Our target is a lysozyme inhibitor LprI-like N-terminal domain-containing protein: MKCYPALLLLLATTAAQAGDDCNEPTTQAAMNICAMQDYARADAALNAAYKKLVSTLDKAQLGRLKTAQRAWIGFRDAQCDYEAGAYEGGSIAPLIHSGCLSTLTEQRTKALTALLDMP

Our starting design is an 83-residue minibinder: SAEEDAERYLDEFERALRRGPGAISGNAFRVFKFLFRRMIASGRPSPEQRRIIRRFRRALRRAAREEPSPDFDELLRLLDRAL

Structure prediction before any mutation:
């Protein structure tokens, strides 16, 4: 008995990402989604840089890096809560928060990557 | 709608500005510029949009006198071009 290839084809055509043009978002909802996607990409890049740096360290230096990273996460969250807090209850607060997270995360990735380039 | 969203955005930025100029960060300036350009992308603002822009401009000028900033000067130029 053969399976129904039309059912597999229908599932393959249901990728519903066409509504989010992040080059030109035109609604608040699209802007929020795109800001979240930007942060997700920045976070993935940070995690990759962090893992690469970790792979070069002995136990003592790994402990110091973990401590520094935890402190940085605390700073990131507090800073972005402060920035978004100026807009508490407003419709743009999530956009401000996500933009702040992206900016600080990209800056941290650059800092960690620079450490990888040091002899 | 784009018009209704723009009025809400300007209202939210004006309220944040009343908490003090330091409440608006570099991310807030980037977000404002993006949203404002989208608001006026289709042409000149309507008479009601111009009234809201002028109200916000007055609040921004007051904040700039209290705490001068190149970012506030840039925003004022952006608003003036729209009017």
């Amino acid at each position: 008995m053969k399976c129904y290839p039309a059912l597999l084809l229908l599932l393959a055509t249901t990728a519903a990402q066409a509504g989010d043009d992040c080059n030109e978002p035109t609604t608040q909802a699209a802007m929020n989604i795109c800001a979240m996607q930007d942060y997700a990409r920045a976070d993935a890049a940070l995690n990759a840089a962090y893992k690469k740096l970790v792979s070069t360290l002995d136990k003592a230096q790994l402990g110091r890096l973990k401590t520094a990273q935890r402190a940085w996460i605390g700073f990131r969250d507090a800073q972005c809560d402060y920035e978004a807090g100026a807009y508490e209850g407003g419709s743009i607060a999530p956009l401000i928060h996500s933009g702040c997270l992206s900016t600080l995360t990209e800056q941290r990735t650059k800092a960690l990557t620079a450490l990888l380039d040091m002899p | 709608s784009a018009e209704e969203d723009a009025e809400r955005y300007l209202d939210e930025f004006e309220r944040a500005l009343r908490r003090g100029p330091g409440a608006i960060s570099g991310n807030a300036f980037r977000v404002f510029k993006f949203l404002f350009r989208r608001m006026i992308a289709s042409g000149r603002p309507s008479p009601e949009q111009r009234r809201i822009i002028r109200r916000f401009r007055r609040a921004l000028r007051r904040a700039a006198r209290e705490e001068p900033s190149p970012d506030f000067d840039e925003l004022l130029r952006l608003l003036d071009r729209a009017l």

The site is largely helical. Target residues M31, Y87, I92 and L95 offer hydrophobic surface, while target Q28, E83, S91 and T103 offer hydrogen bonds. The binder meets them with its first two helices and the loop between. Every structure and every change in binding you will hear about is computed rather than measured. Each trial modifies the best design so far, which we call the template, and residues are the binder's unless I assign them to the target.

If our first substitution, D5I, goes ahead, the template is predicted to be outperformed. D5, on helix 1, has no lasting contact with the target, whereas isoleucine rests against target T27, and Y9 now reaches target L95. A nonpolar side chain plausibly suits the threonine's methyl group better than a carboxylate does. We keep D5I.

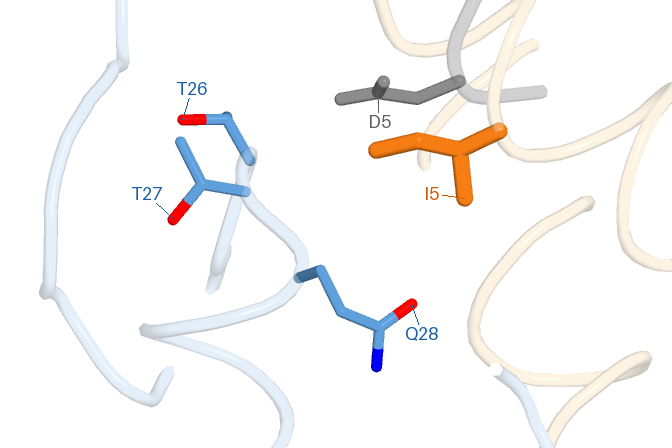
D5I beside target T26, T27 and Q28, with the old side chain gray, the new one orange and target residues blue. Only one of the repeated predictions is pictured each time, with dashes for its possible hydrogen bonds; only those that persist from model to model count as bonds in the text.

Next it is R19Y on trial, and the modelled binder is far looser than the template. R19, on helix 1, hydrogen-bonds to the backbone of target A86 and E88. The variant cannot be placed reliably, so I can only suggest that a rigid ring fits poorly here. R19 stays.

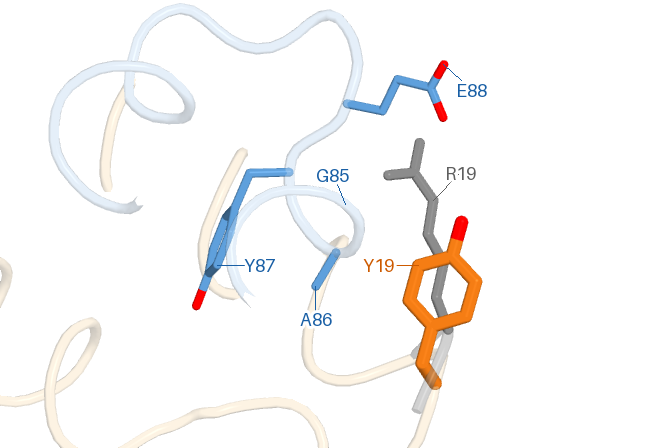
R19Y near target G85, A86, Y87 and E88.

As a variant of the template, Y9L with A28F is predicted to be a much weaker binder. Y9 hydrogen-bonds to target Q28 and lies against target M31, I92 and L95, while A28, on helix 2, meets target Y87. No dependable complex emerges. Leucine cannot make that hydrogen bond and phenylalanine may crowd a tight spot, so either could be responsible. We keep neither.

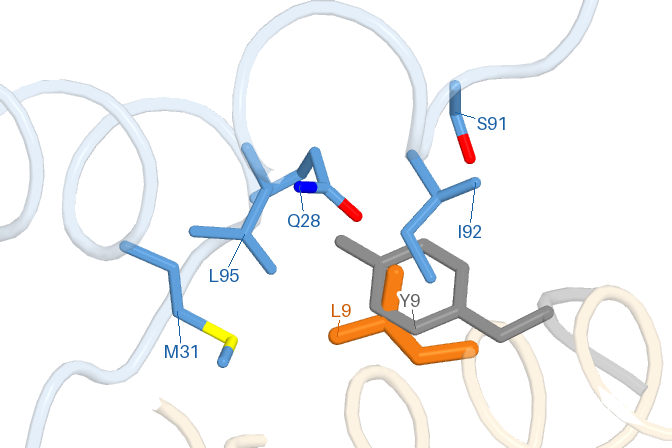
Y9L among target Q28, M31, S91, I92 and L95.

Here is the call for I5F with R38E: predicted binding is sharply down. In the template, I5 touches target T27 and R38 touches target E24; the variant's position is uncertain. Two glutamates could repel, or the ring could be too bulky. The template stands.

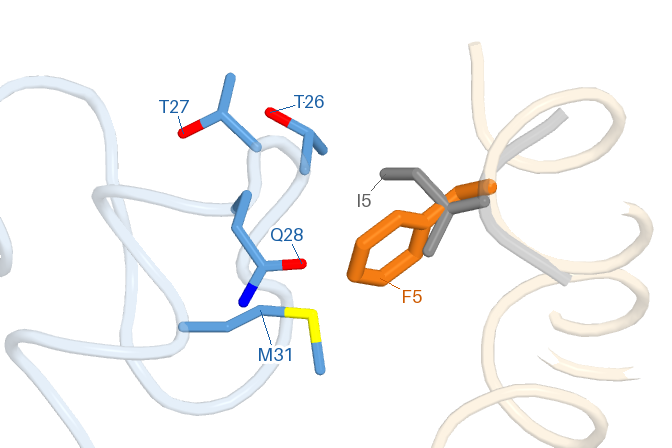
I5F beside target T26, T27, Q28 and M31.

Bottom line on A28L with A41F: much poorer computed binding. A28 nestles against target Y87, A41 has no regular partner, and the variant finds no convincing placement. Both enlargements of position 28 have fared badly, which suggests limited room, though neither comes alone. We discard the pair.

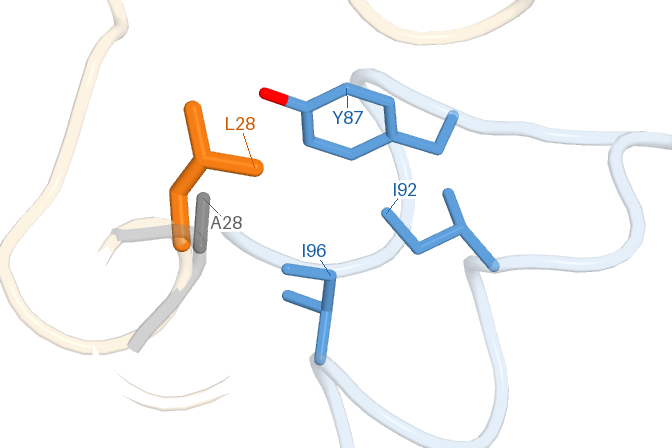
A28L near target Y87, I92 and I96.

A quick pass on R30E with G43N: the pair seems to hurt predicted binding badly. R30 hydrogen-bonds to target T103, while G43 sits in a loop without steady target contact. Glutamate cannot replace arginine as a donor, and the loop may need glycine's flexibility, but there is no trustworthy structure to consult. Both are dropped.

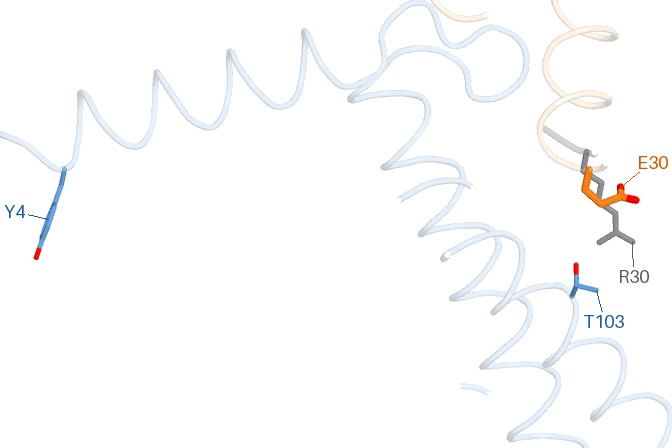
R30E with target Y4 and T103.

If A2V and Y9W go ahead together, we expect the template to be outperformed. Tryptophan preserves the tyrosine's hydrogen bond to target Q28 and its packing against target Q28, M31, I92 and L95. Valine just grazes target T26, where alanine had no stable contact. The larger ring may cover the hydrophobic patch more fully, though we cannot divide the credit. Both enter the template.

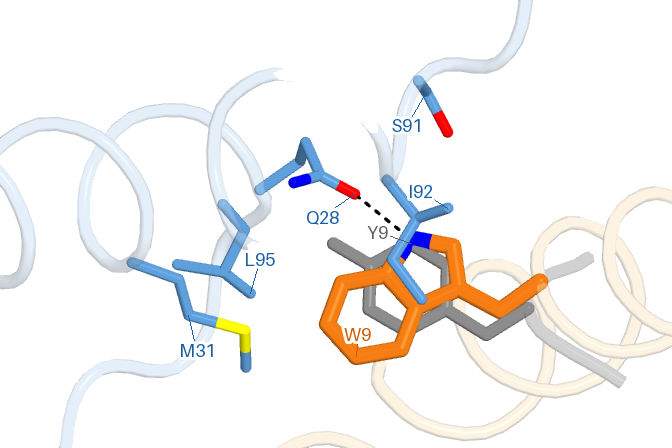
Y9W among target Q28, M31, S91, I92 and L95.

Now it is E12L being evaluated, and the predicted binder is far looser. E12, on helix 1, lies along target G90, S91 and I92, hydrogen-bonding to the backbone of the latter two and to the serine's side chain. A carboxylate suits exposed backbone amides and a hydroxyl. Leucine's side chain accepts no hydrogen bonds, which probably explains why the variant has no reliable pose. E12 stays.

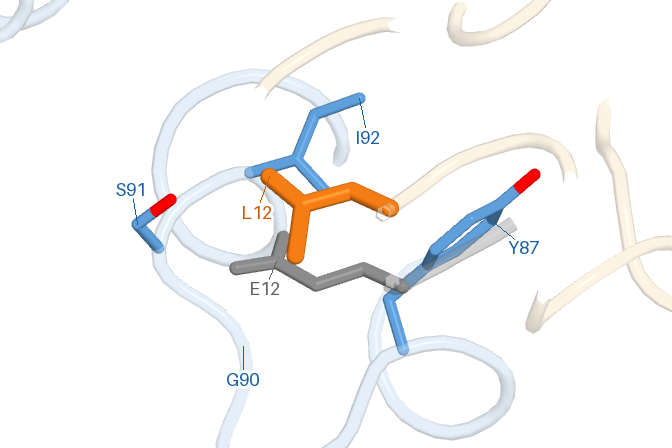
E12L laid onto the template's pose, near target Y87, G90, S91 and I92.

As a variant of the template, F34E with R38K is a stronger binder in the prediction. On helix 2, F34 leans on target P25 and M31, and glutamate gives up those contacts. R38 touches target E24 and hydrogen-bonds to the backbone of target P25, whereas lysine simply rests against that proline. These changes do not readily explain the gain. We carry both forward.

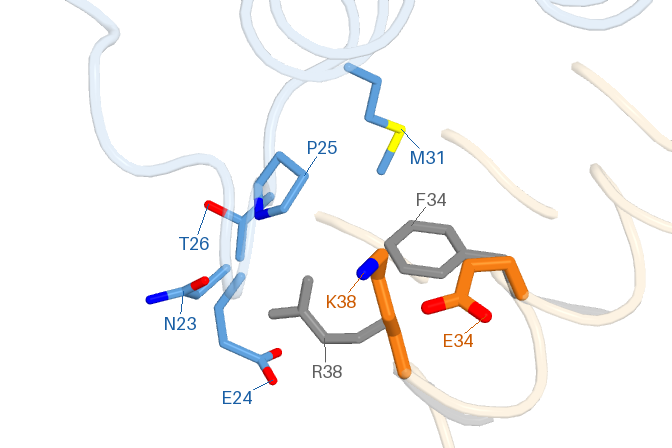
F34E and R38K near target E24, P25, T26 and M31.

The call for L10I: computed binding is up. Neither side chain consistently touches the target, but L35 now meets target M31. Perhaps the differently branched side chain adjusts how the binder's helices sit together. I10 joins the template.

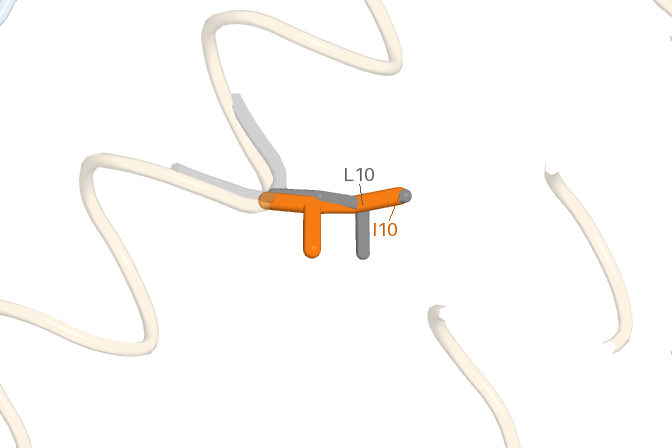
L10I, with no target residue close enough to be drawn.

Bottom line on P21A with K38R: predicted binding is essentially unaffected. Alanine gives loop position 21 a new contact with target A86, and S25 gains a hydrogen bond to target E83. Arginine trades lysine's packing against target P25 and M31 for a hydrogen bond to the proline's backbone, and L35 loses target M31. Gains and losses may cancel, and the template stands.

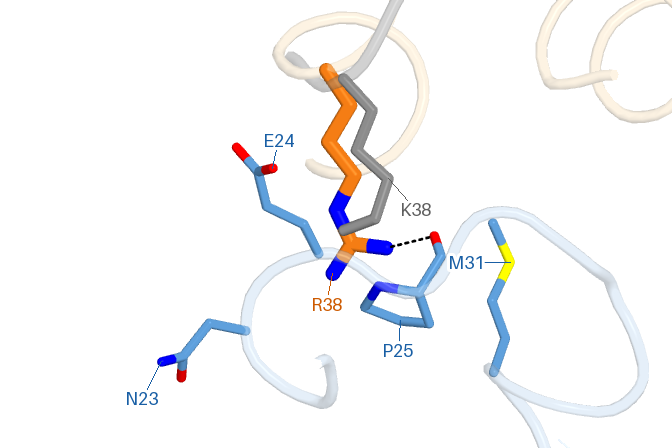
K38R near target N23, E24, P25 and M31.

A quick pass on E12L with F32Y: modelled binding seems to suffer greatly. F32 normally sits against target I92, and the variant cannot be positioned with confidence. Removing the E12 carboxylate is already very costly alone, so we learn little about the tyrosine. Neither is kept.

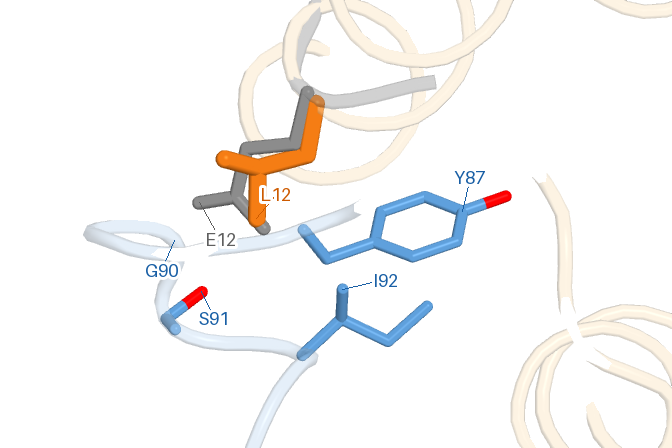
E12L from this pair, laid onto the template's pose near target Y87, G90, S91 and I92.

If V2G goes ahead, the template is expected to remain the better binder. By now V2 rests against target T26. Glycine loses that contact, and L35 and K38 part from target M31 and P25, respectively. Glycine may also fray the start of helix 1. We retain valine.

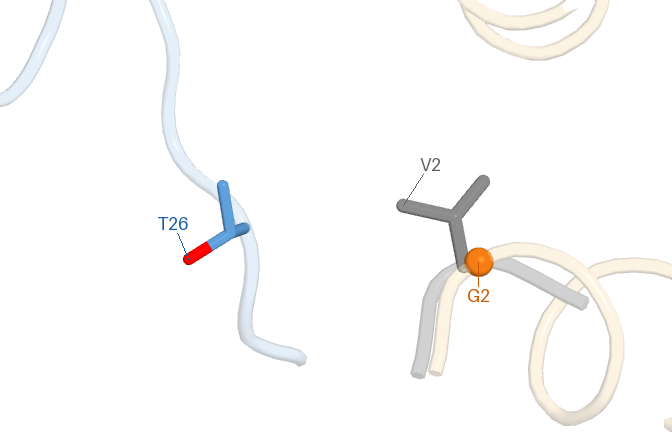
V2G beside target T26.

Then it is V2T on trial, and the predicted binder is about as tight as the template. Threonine loses the same contacts as glycine, so those losses alone cannot explain glycine's result. A branched side chain, or simply a less flexible backbone, may be enough. V2 stays.

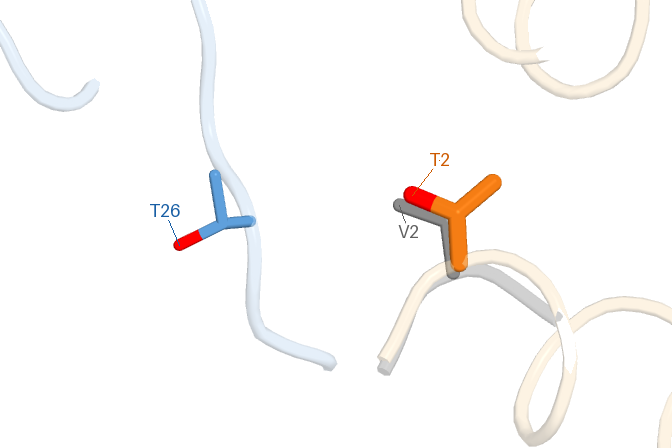
V2T beside target T26.

As a variant of the template, R19N is computed to be about equally effective. R19 now only brushes target G85, A86 and E88. Asparagine holds none of them, and L35 loses target M31. Arginine thus looks dispensable here, hinting that tyrosine's trouble in the earlier template is its bulk. The template is unchanged.

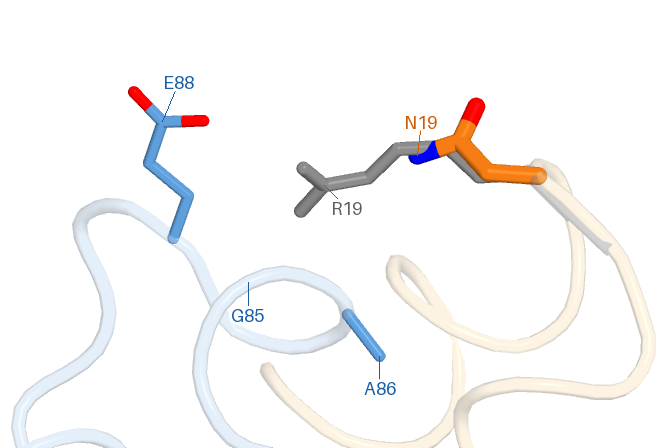
R19N near target G85, A86 and E88.

Here is the call for A23N: predicted binding is down. A23, in the loop, lies against target Y87 and hydrogen-bonds to it through its own backbone. Asparagine contacts target A86 instead, while F13 loses target Y87 and A28 loses target I96. New hydrogen bonds link R19 to target G85 and G22 to target Y82, and I5 reaches target M31, but these apparently cannot repay the loosened fit around the target's Y87. We keep alanine.

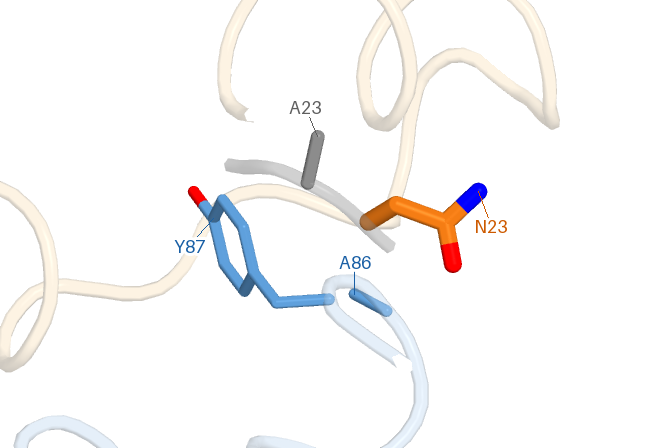
A23N beside target A86 and Y87.

Bottom line on E12I: much poorer predicted binding. Like leucine, isoleucine cannot reproduce glutamate's hydrogen bonds to target S91 and I92, and again no credible complex appears. The likely problem is lost polarity, whatever the branching. E12 stays.

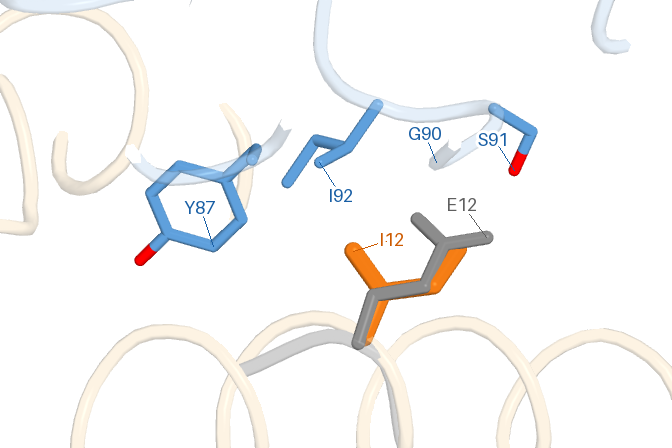
E12I laid onto the template's pose, near target Y87, G90, S91 and I92.

Our best design carries A2V, D5I, Y9W, L10I, F34E and R38K. Its interface is modelled with confidence, and it is predicted to bind far better than the start: SVEEIAERWIDEFERALRRGPGAISGNAFRVFKELFRKMIASGRPSPEQRRIIRRFRRALRRAAREEPSPDFDELLRLLDRAL

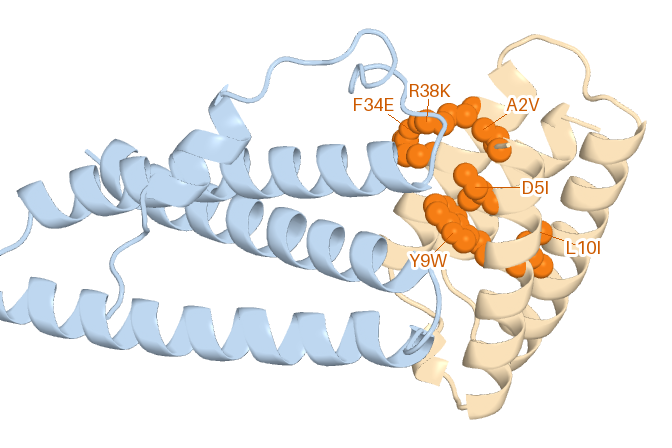
The final complex, with the target pale blue, the binder pale orange and side chains that differ from the start as orange spheres.

So what does this target want? The predictions favor glutamate at position 12, hydrogen-bonding to target S91 and I92. They favor a large aromatic hydrogen-bond donor at 9, covering target M31, I92 and L95 while reaching target Q28, and small residues at 23 and probably 28 against target Y87. They also favor isoleucine at 5 and 10, valine or threonine at 2, and E34 with K38 as a pair. N27 and R30 supply polar contacts to target E83 and T103, although neither is tested alone.

The same predictions advise against aliphatic residues at 12, tyrosine at 19, asparagine at 23 and glycine at 2. More tentatively, because these come in pairs, they discourage bulk at 28, phenylalanine at 5, leucine at 9, and glutamate at 30 or 38.